# Editing a minibinder against a Roseiflexus DNA polymerase beta domain protein

The target is the DNA polymerase, beta domain protein region from an unclassified Roseiflexus.

Target sequence: MTSVEIRINDVLGAEPGIAAVLLFGSAVRGRLRPDSDIDVATLFEHSAIPGIEERLALRQRLEEAVQRDVDLIVLNDAPTILAFQALRYGRLIACPRPRVYHEFVMRLVTEYADFKRIRKPIEDALIRRSMLQ

Starting binder: SQEEEDEKIVKLSEEEIEEYKKEFEEVKKKVEEKEELSSLIKTLKEIAKEKYKKMMKNGELTKKELRDLIIALLMLKEMLQ

Modelled complex:
Amino acid sequence: MTSVEIRINDVLGAEPGIAAVLLFGSAVRGRLRPDSDIDVATLFEHSAIPGIEERLALRQRLEEAVQRDVDLIVLNDAPTILAFQALRYGRLIACPRPRVYHEFVMRLVTEYADFKRIRKPIEDALIRRSMLQ
Amino acid sequence: SQEEEDEKIVKLSEEEIEEYKKEFEEVKKKVEEKEELSSLIKTLKEIAKEKYKKMMKNGELTKKELRDLIIALLMLKEMLQ
Repeated sequence: MTSVEIRINDVLGAEPGIAAVLLFGSAVRGRLRPDSDIDVATLFEHSAIPGIEERLALRQRLEEAVQRDVDLIVLNDAPTILAFQALRYGRLIACPRPRVYHEFVMRLVTEYADFKRIRKPIEDALIRRSMLQ
Repeated sequence: SQEEEDEKIVKLSEEEIEEYKKEFEEVKKKVEEKEELSSLIKTLKEIAKEKYKKMMKNGELTKKELRDLIIALLMLKEMLQ
């Protein structure tokens, strides 16, 4: 576990109701540049979902801990495509409540599959037409 | 209600169990062939494995558990193509 991951887990370990924490973006792909933002995705149990003020305070504490700007995404109310990409390309660094996380994952992939089903016929039609190039 | 329907027990036939066993073993093999796995693939495999183990032990799942197994296996097959 990297020092950035340890610092993030230290801050988030004090937050009530954390179910899962993921890193994504440049922090996952390897070396952080000195001025790169850190992309953090968090999942909370339903009763502990933070409001706007609490999210701002949490982001500030994370930024202080890692000495960088943090882009904090609360998965509980993130757009489906953004949440799916965070899970697909991110790295899970903590999972204190795995049942909550697993239930979220199943709800997310079900929603994503429904979205892809609607979008797939459109994509197929566009691919077929673009073959004239 | 949907919650009451989800908790209903589905008893699987020996043919159904063998079919899901084959699907799970195929997915497990494909996962093992990958050098790097996303957290999503790992999580879906964990979910599928948990439901698979319950199925093998009890011969039955709740409707929700069976749906989760089916969806997890489907998503894994899509992502591992």

Every structure and outcome here comes from prediction rather than measurement.

## Step 1

The first edits to the binder are E50->T and D68->F. E50 grazes the target's H102, while D68 rests on the target's M106, near the like-charged E103. Under these edits, predicted affinity goes down, so the starting binder remains the template.

F68 packs against E103 and M106, but T50 makes no lasting contact, and binder L44 and I47 both lose the target's V105. That lost hydrophobic packing may outweigh removing the charge repulsion.

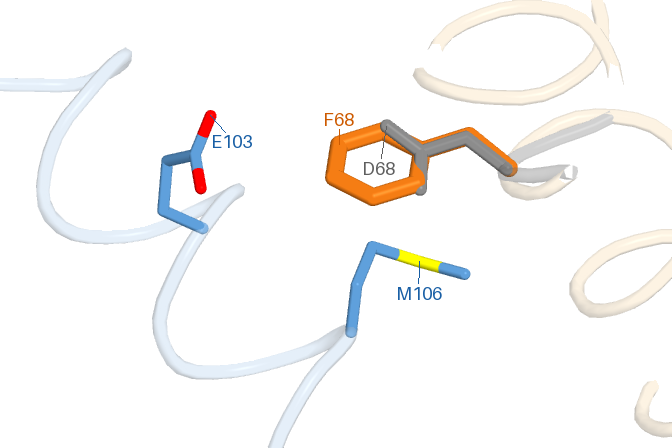
D68->F near target E103 and M106, with the old binder laid onto the new pose, the old side chain gray, the new one orange and target residues blue. Throughout, dashed lines are the polar contacts of just the one model drawn; only those that persist from model to model count as bonds in the text.

## Step 2

Next come I71->W and L74->I, in helix 4. I71 packs against the target's M106, and L74 has no consistent partner. This pair is expected to raise affinity, and the variant becomes the template.

W71 reaches the target's T110, A113 and R119, and I74 meets I122. Covering more of the target's helices plausibly helps, though neither edit can be credited alone.

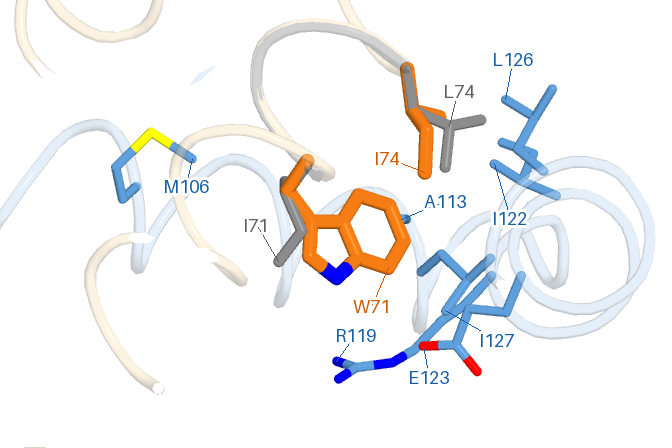
I71->W and L74->I near target M106, A113, R119 and I122, with the old binder laid onto the new pose.

## Step 3

This step combines E25->K, W71->I and I74->A. E25 is off the interface, W71 covers the target's T110, A113 and R119, and I74 touches I122. The variant's predicted affinity, set against the template, comes out behind.

K25 finds no partner, I71 falls back to M106, and A74 still meets I122. Shrinking both neighbors together may leave too little hydrophobic surface. The template stays.

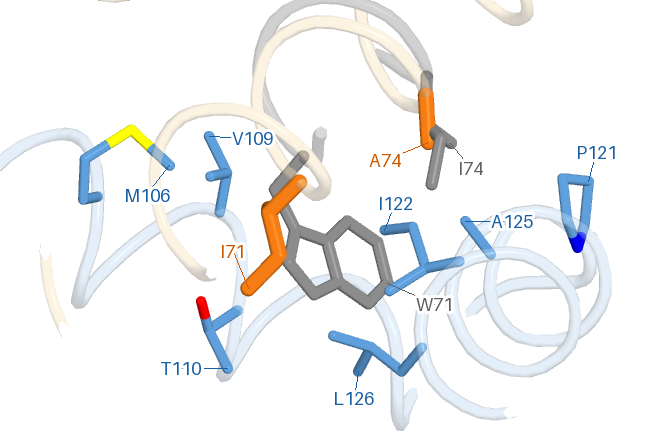
W71->I and I74->A beside target M106, T110 and I122.

## Step 4

E16->D alters a residue with no stable contact, and I47->V shortens one lying against the target's H102, V105 and M106. As modeled, the pair appears to impair binding, and it is not kept.

D16 only brushes the target's R129 and S130. V47, a carbon shorter than isoleucine, no longer reaches V105, which is the likelier cost.

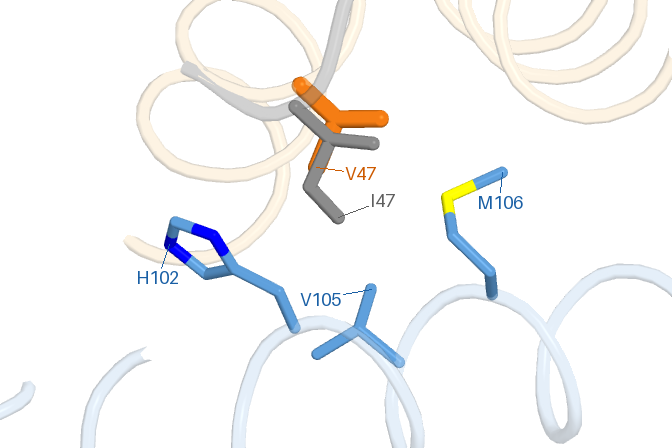
I47->V beside target H102, V105 and M106.

## Step 5

The edits are S38->D, S39->N and K51->R. Loop residue S38 grazes the target's R88, S39 hydrogen-bonds to the backbone of target G90 and L92, and K51 has no partner. Carrying all three, the design is predicted to be a stronger binder, and it becomes the template.

D38 forms a salt bridge with R88. N39 hydrogen-bonds to the target's Y101 and the backbone of L87 and R88, while R51 stays free. The new polar contacts probably anchor the start of helix 3.

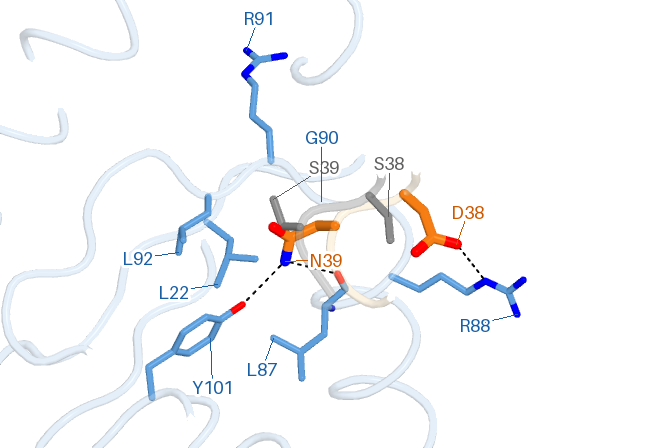
S38->D and S39->N among target L87, R88, G90, L92 and Y101.

## Step 6

Here the edits are E14->K, I41->E, E46->I and K53->N. Only E46 has a steady contact beforehand, a hydrogen bond to the target's H102. Under these edits, computed affinity goes up, and all four enter the template.

E41 joins D38 in pairing with the target's R88, I46 barely reaches H102, and K14 and N53 stay off the interface. Another carboxylate by the positive arginine is a likely source of the gain, although it is not tested alone.

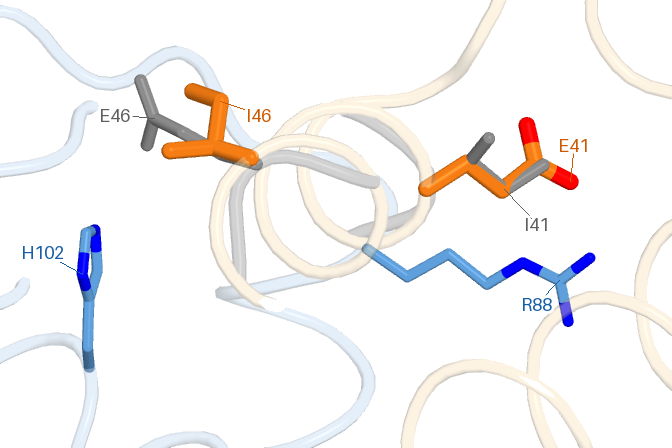
I41->E and E46->I with target R88 and H102.

## Step 7

This step makes E16->D, W71->I, I74->L and K77->R. In the current template, E16 forms a salt bridge with the target's R129, W71 spans T110, A113, R119 and I122, I74 shares I122, and K77 is free. The set is expected to leave affinity intact, and the template stands.

D16 loses the bridge, I71 touches M106 and I122, and L74 keeps I122. Binder L40 and L44 gain the target's V109, and R67 gains L126, perhaps compensating. With positions 71 and 74 back at their starting residues, tryptophan looks dispensable in this context.

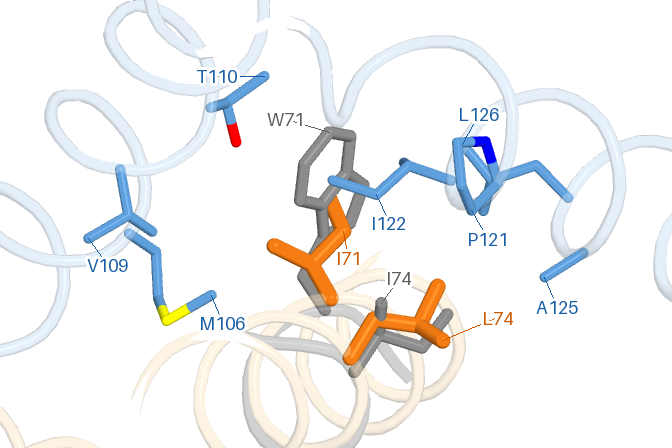
W71->I and I74->L beside target M106, T110, I122 and L126.

## Step 8

The edits are E16->D, N39->R, L40->V and I74->M. E16 pairs with the target's R129, N39 bonds to L87, R88 and Y101, L40 nestles against F84, L87 and R88, and I74 touches I122. Predicted affinity comes out far behind the template's, so nothing is kept.

D16 loses its contact, while M74 retains I122. R39 gives up the hydrogen bonds to L87 and Y101, and V40 loses leucine's backbone bond to L87. Since E16->D is tolerated in step 7, the disturbed anchor at 39 and 40 is the main suspect.

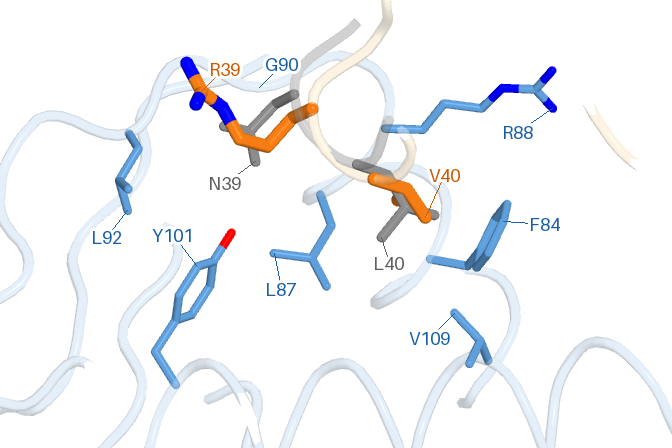
N39->R and L40->V among target F84, L87, R88 and Y101.

## Step 9

Now come L12->D, I47->V and D68->E. L12 skims the target's R129, I47 contacts H102, V105 and M106, and D68 rests on M106. In the model, these edits appear to impair binding, and the template stays.

D12 has no partner, and E68 keeps M106. V47 again loses V105, strengthening the inference that valine is too short here.

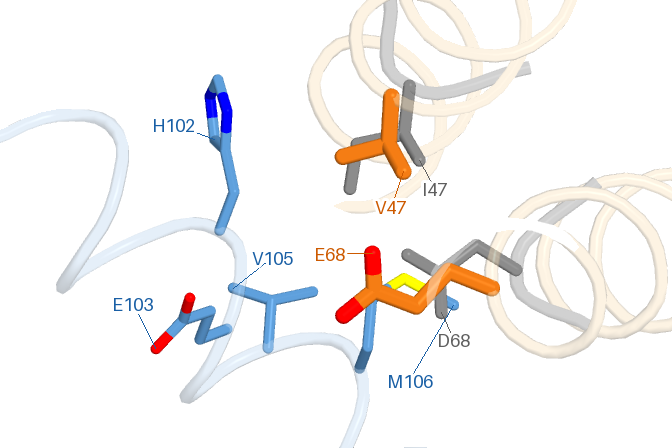
I47->V and D68->E beside target H102, E103, V105 and M106.

## Step 10

This step tries L12->F, E16->R, E50->R and I74->Y. L12 grazes the target's R129, E16 pairs with it, E50 grazes H102, and I74 packs against I122. Carrying these edits, the design is predicted to bind much like the template, which is retained.

The pose shifts, F12, R16 and Y74 make no lasting contacts, and R50 still grazes H102. The contacts do not explain why these losses cost so little.

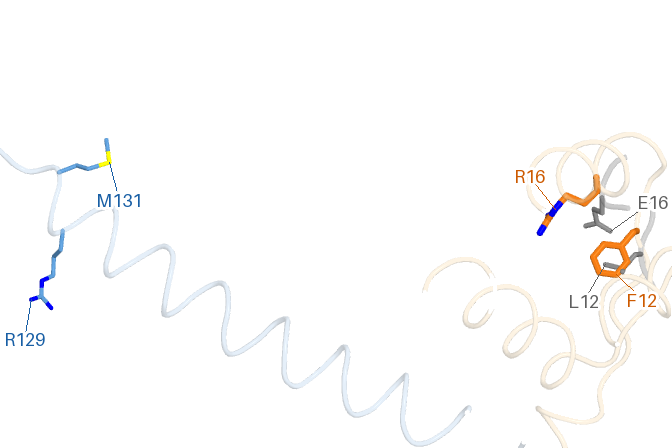
L12->F and E16->R with target R129 and M131.

## Step 11

The edits are E25->L, D38->E, N58->E and W71->L. E25 and N58 are off the interface, D38 pairs with the target's R88, and W71 spans T110, A113, R119 and I122. Under these edits, predicted affinity holds steady, and the template is unchanged.

E38 keeps the salt bridge and adds the target's Y89, while L71 covers M106, V109, T110 and I122. Both preserve the old residue's basic chemistry, which may be enough.

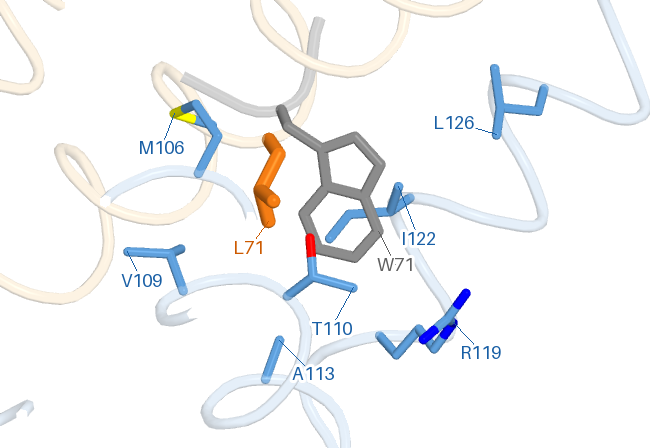
W71->L among target M106, V109, T110, A113, R119 and I122.

## Step 12

L40->F, I46->E and I47->L all fall in helix 3. L40 sits against the target's F84, L87 and R88, I46 skims H102, and I47 contacts H102, V105 and M106. These edits are expected to lower affinity sharply, and they are dropped.

F40 reaches further, to V105, L108 and V109, but loses the backbone bond to L87. Binder N39 and T43 both lose the target's Y101, E46 has no partner, and L47 keeps only M106. The larger ring may pry the anchor loose, though the changed shape at 47 could matter too.

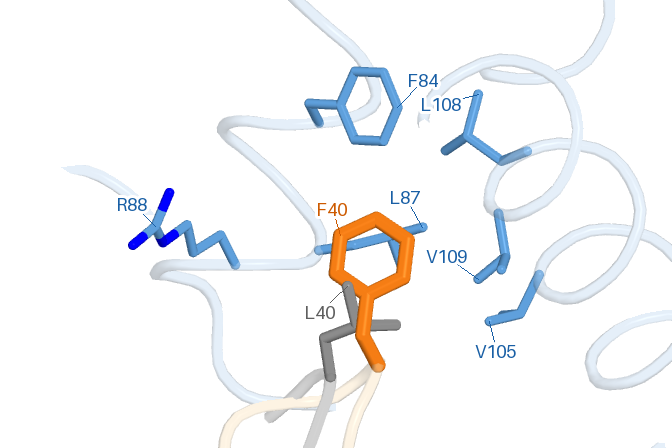
L40->F among target F84, L87, R88, V105, L108 and V109.

## Step 13

This step combines K11->W, L40->K and I74->R. K11 is free, L40 lies against the target's F84, L87 and R88, and I74 touches I122. The variant's computed affinity comes out far behind, and the template stays.

W11 gains a backbone hydrogen bond to the target's R129, and R74 still meets I122. K40 loses R88, binder D38 loses its salt bridge, and N39 loses the target's Y101. A positive charge probably suits neither this greasy patch nor the arginine beside it.

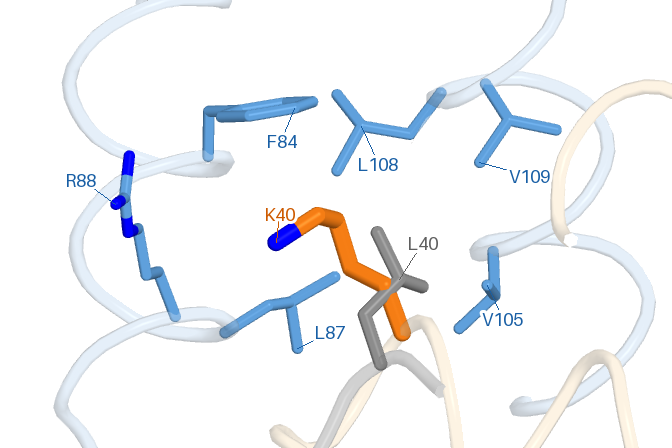
L40->K near target F84, L87 and R88.

## Step 14

The edits are T43->K, L44->A, K63->H and A72->S. T43 packs against the target's Y101 and V105, L44 brushes V105, M106 and V109, K63 is free, and A72 skims M106. As modeled, the set appears to impair binding severely, and it is discarded.

The prediction settles on no reliable arrangement, so new contacts cannot be read. A long, charged lysine might not fit where threonine sits, but that is conjecture.

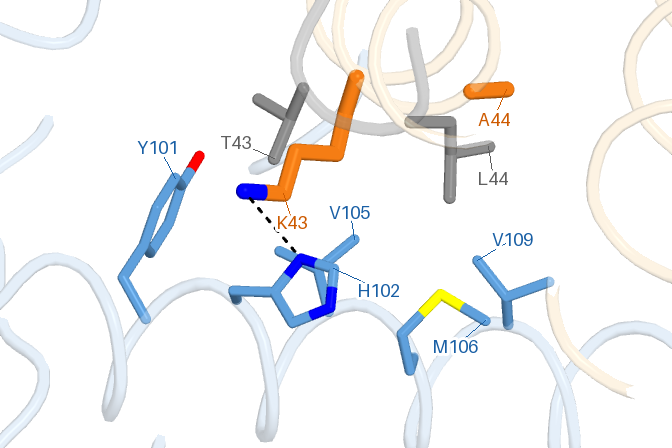
T43->K and L44->A with target Y101, V105, M106 and V109.

## Step 15

A72->L and E78->W enlarge two helix 4 residues. A72 barely meets the target's M106, and E78 packs against I118. Carrying both, the design is predicted to be a weaker binder than the template, which stays.

L72 packs against M106 and W78 keeps I118, but binder M79 loses the target's R88. The added bulk may nudge the end of the helix away.

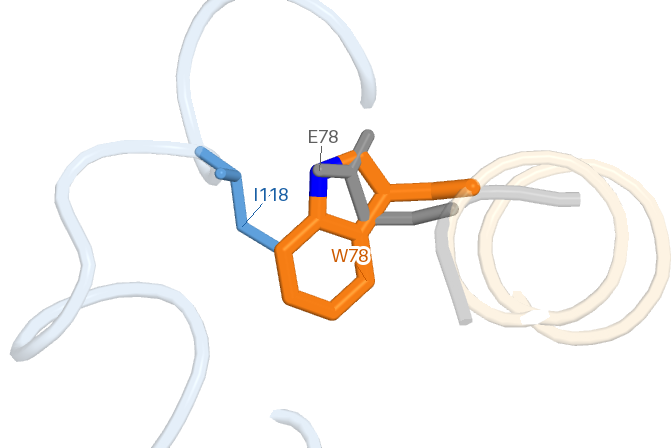
E78->W beside target I118.

## Step 16

Here I47->Y accompanies A72->L. I47 contacts the target's H102, V105 and M106, and A72 skims M106. Under these edits, predicted affinity falls steeply, and neither is kept.

L72 again packs against M106, but Y47 loses it, and binder N39 and T43 lose the target's Y101. Tyrosine may be too large to let helix 3 seat properly, though L72 could share the cost.

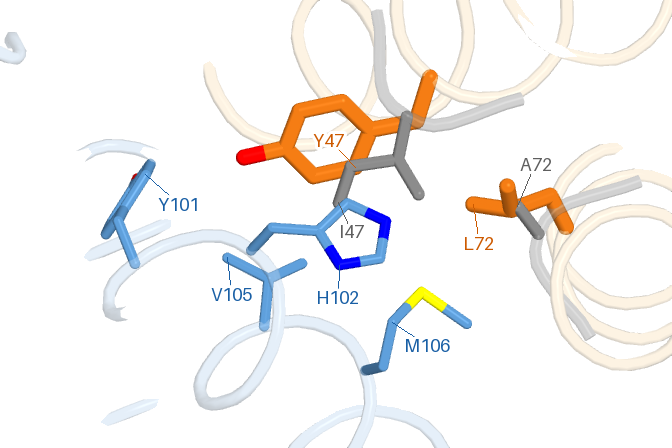
I47->Y and A72->L beside target Y101, H102, V105 and M106.

## What the target wants

The best design is the template from step 6, carrying the edits of steps 2, 5 and 6. It is predicted to bind far better than the starting binder, with a confidently modeled interface.

Final binder: SQEEEDEKIVKLSKEEIEEYKKEFEEVKKKVEEKEELDNLEKTLKIIAKERYNKMMKNGELTKKELRDLIWALIMLKEMLQ

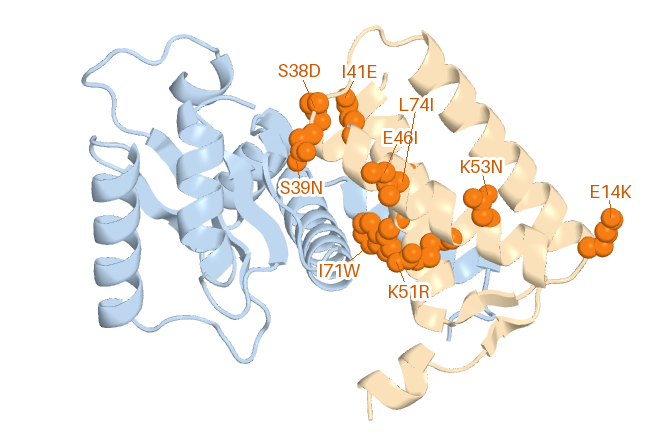
The whole final complex, with the target pale blue, the binder pale orange and side chains that differ from the start as orange spheres.

The predictions favor a precise anchor around the start of helix 3. Acidic residues at binder positions 38 and 41 pair with the target's R88, N39 bonds to the target's Y101 and nearby backbone, and L40 fits against its F84 and L87. Further along, compact T43 and hydrophobic I47 cover the target's Y101, H102, V105 and M106. Every variant replacing residue 40 or 47 fares worse, though always alongside other edits.

Helix 4 appears more forgiving. Tryptophan, leucine and isoleucine can all serve at binder position 71, with I74 and M75 extending the hydrophobic cover over the target's V109, I118 and I122. The salt bridge from binder E16 to the target's R129 seems optional.

The predictions argue against positive charge at binder positions 39, 40 and 43, resizing or reshaping 40 and 47, and adding bulk at 72 and 78. New contacts seem to count for little when they unseat the anchor.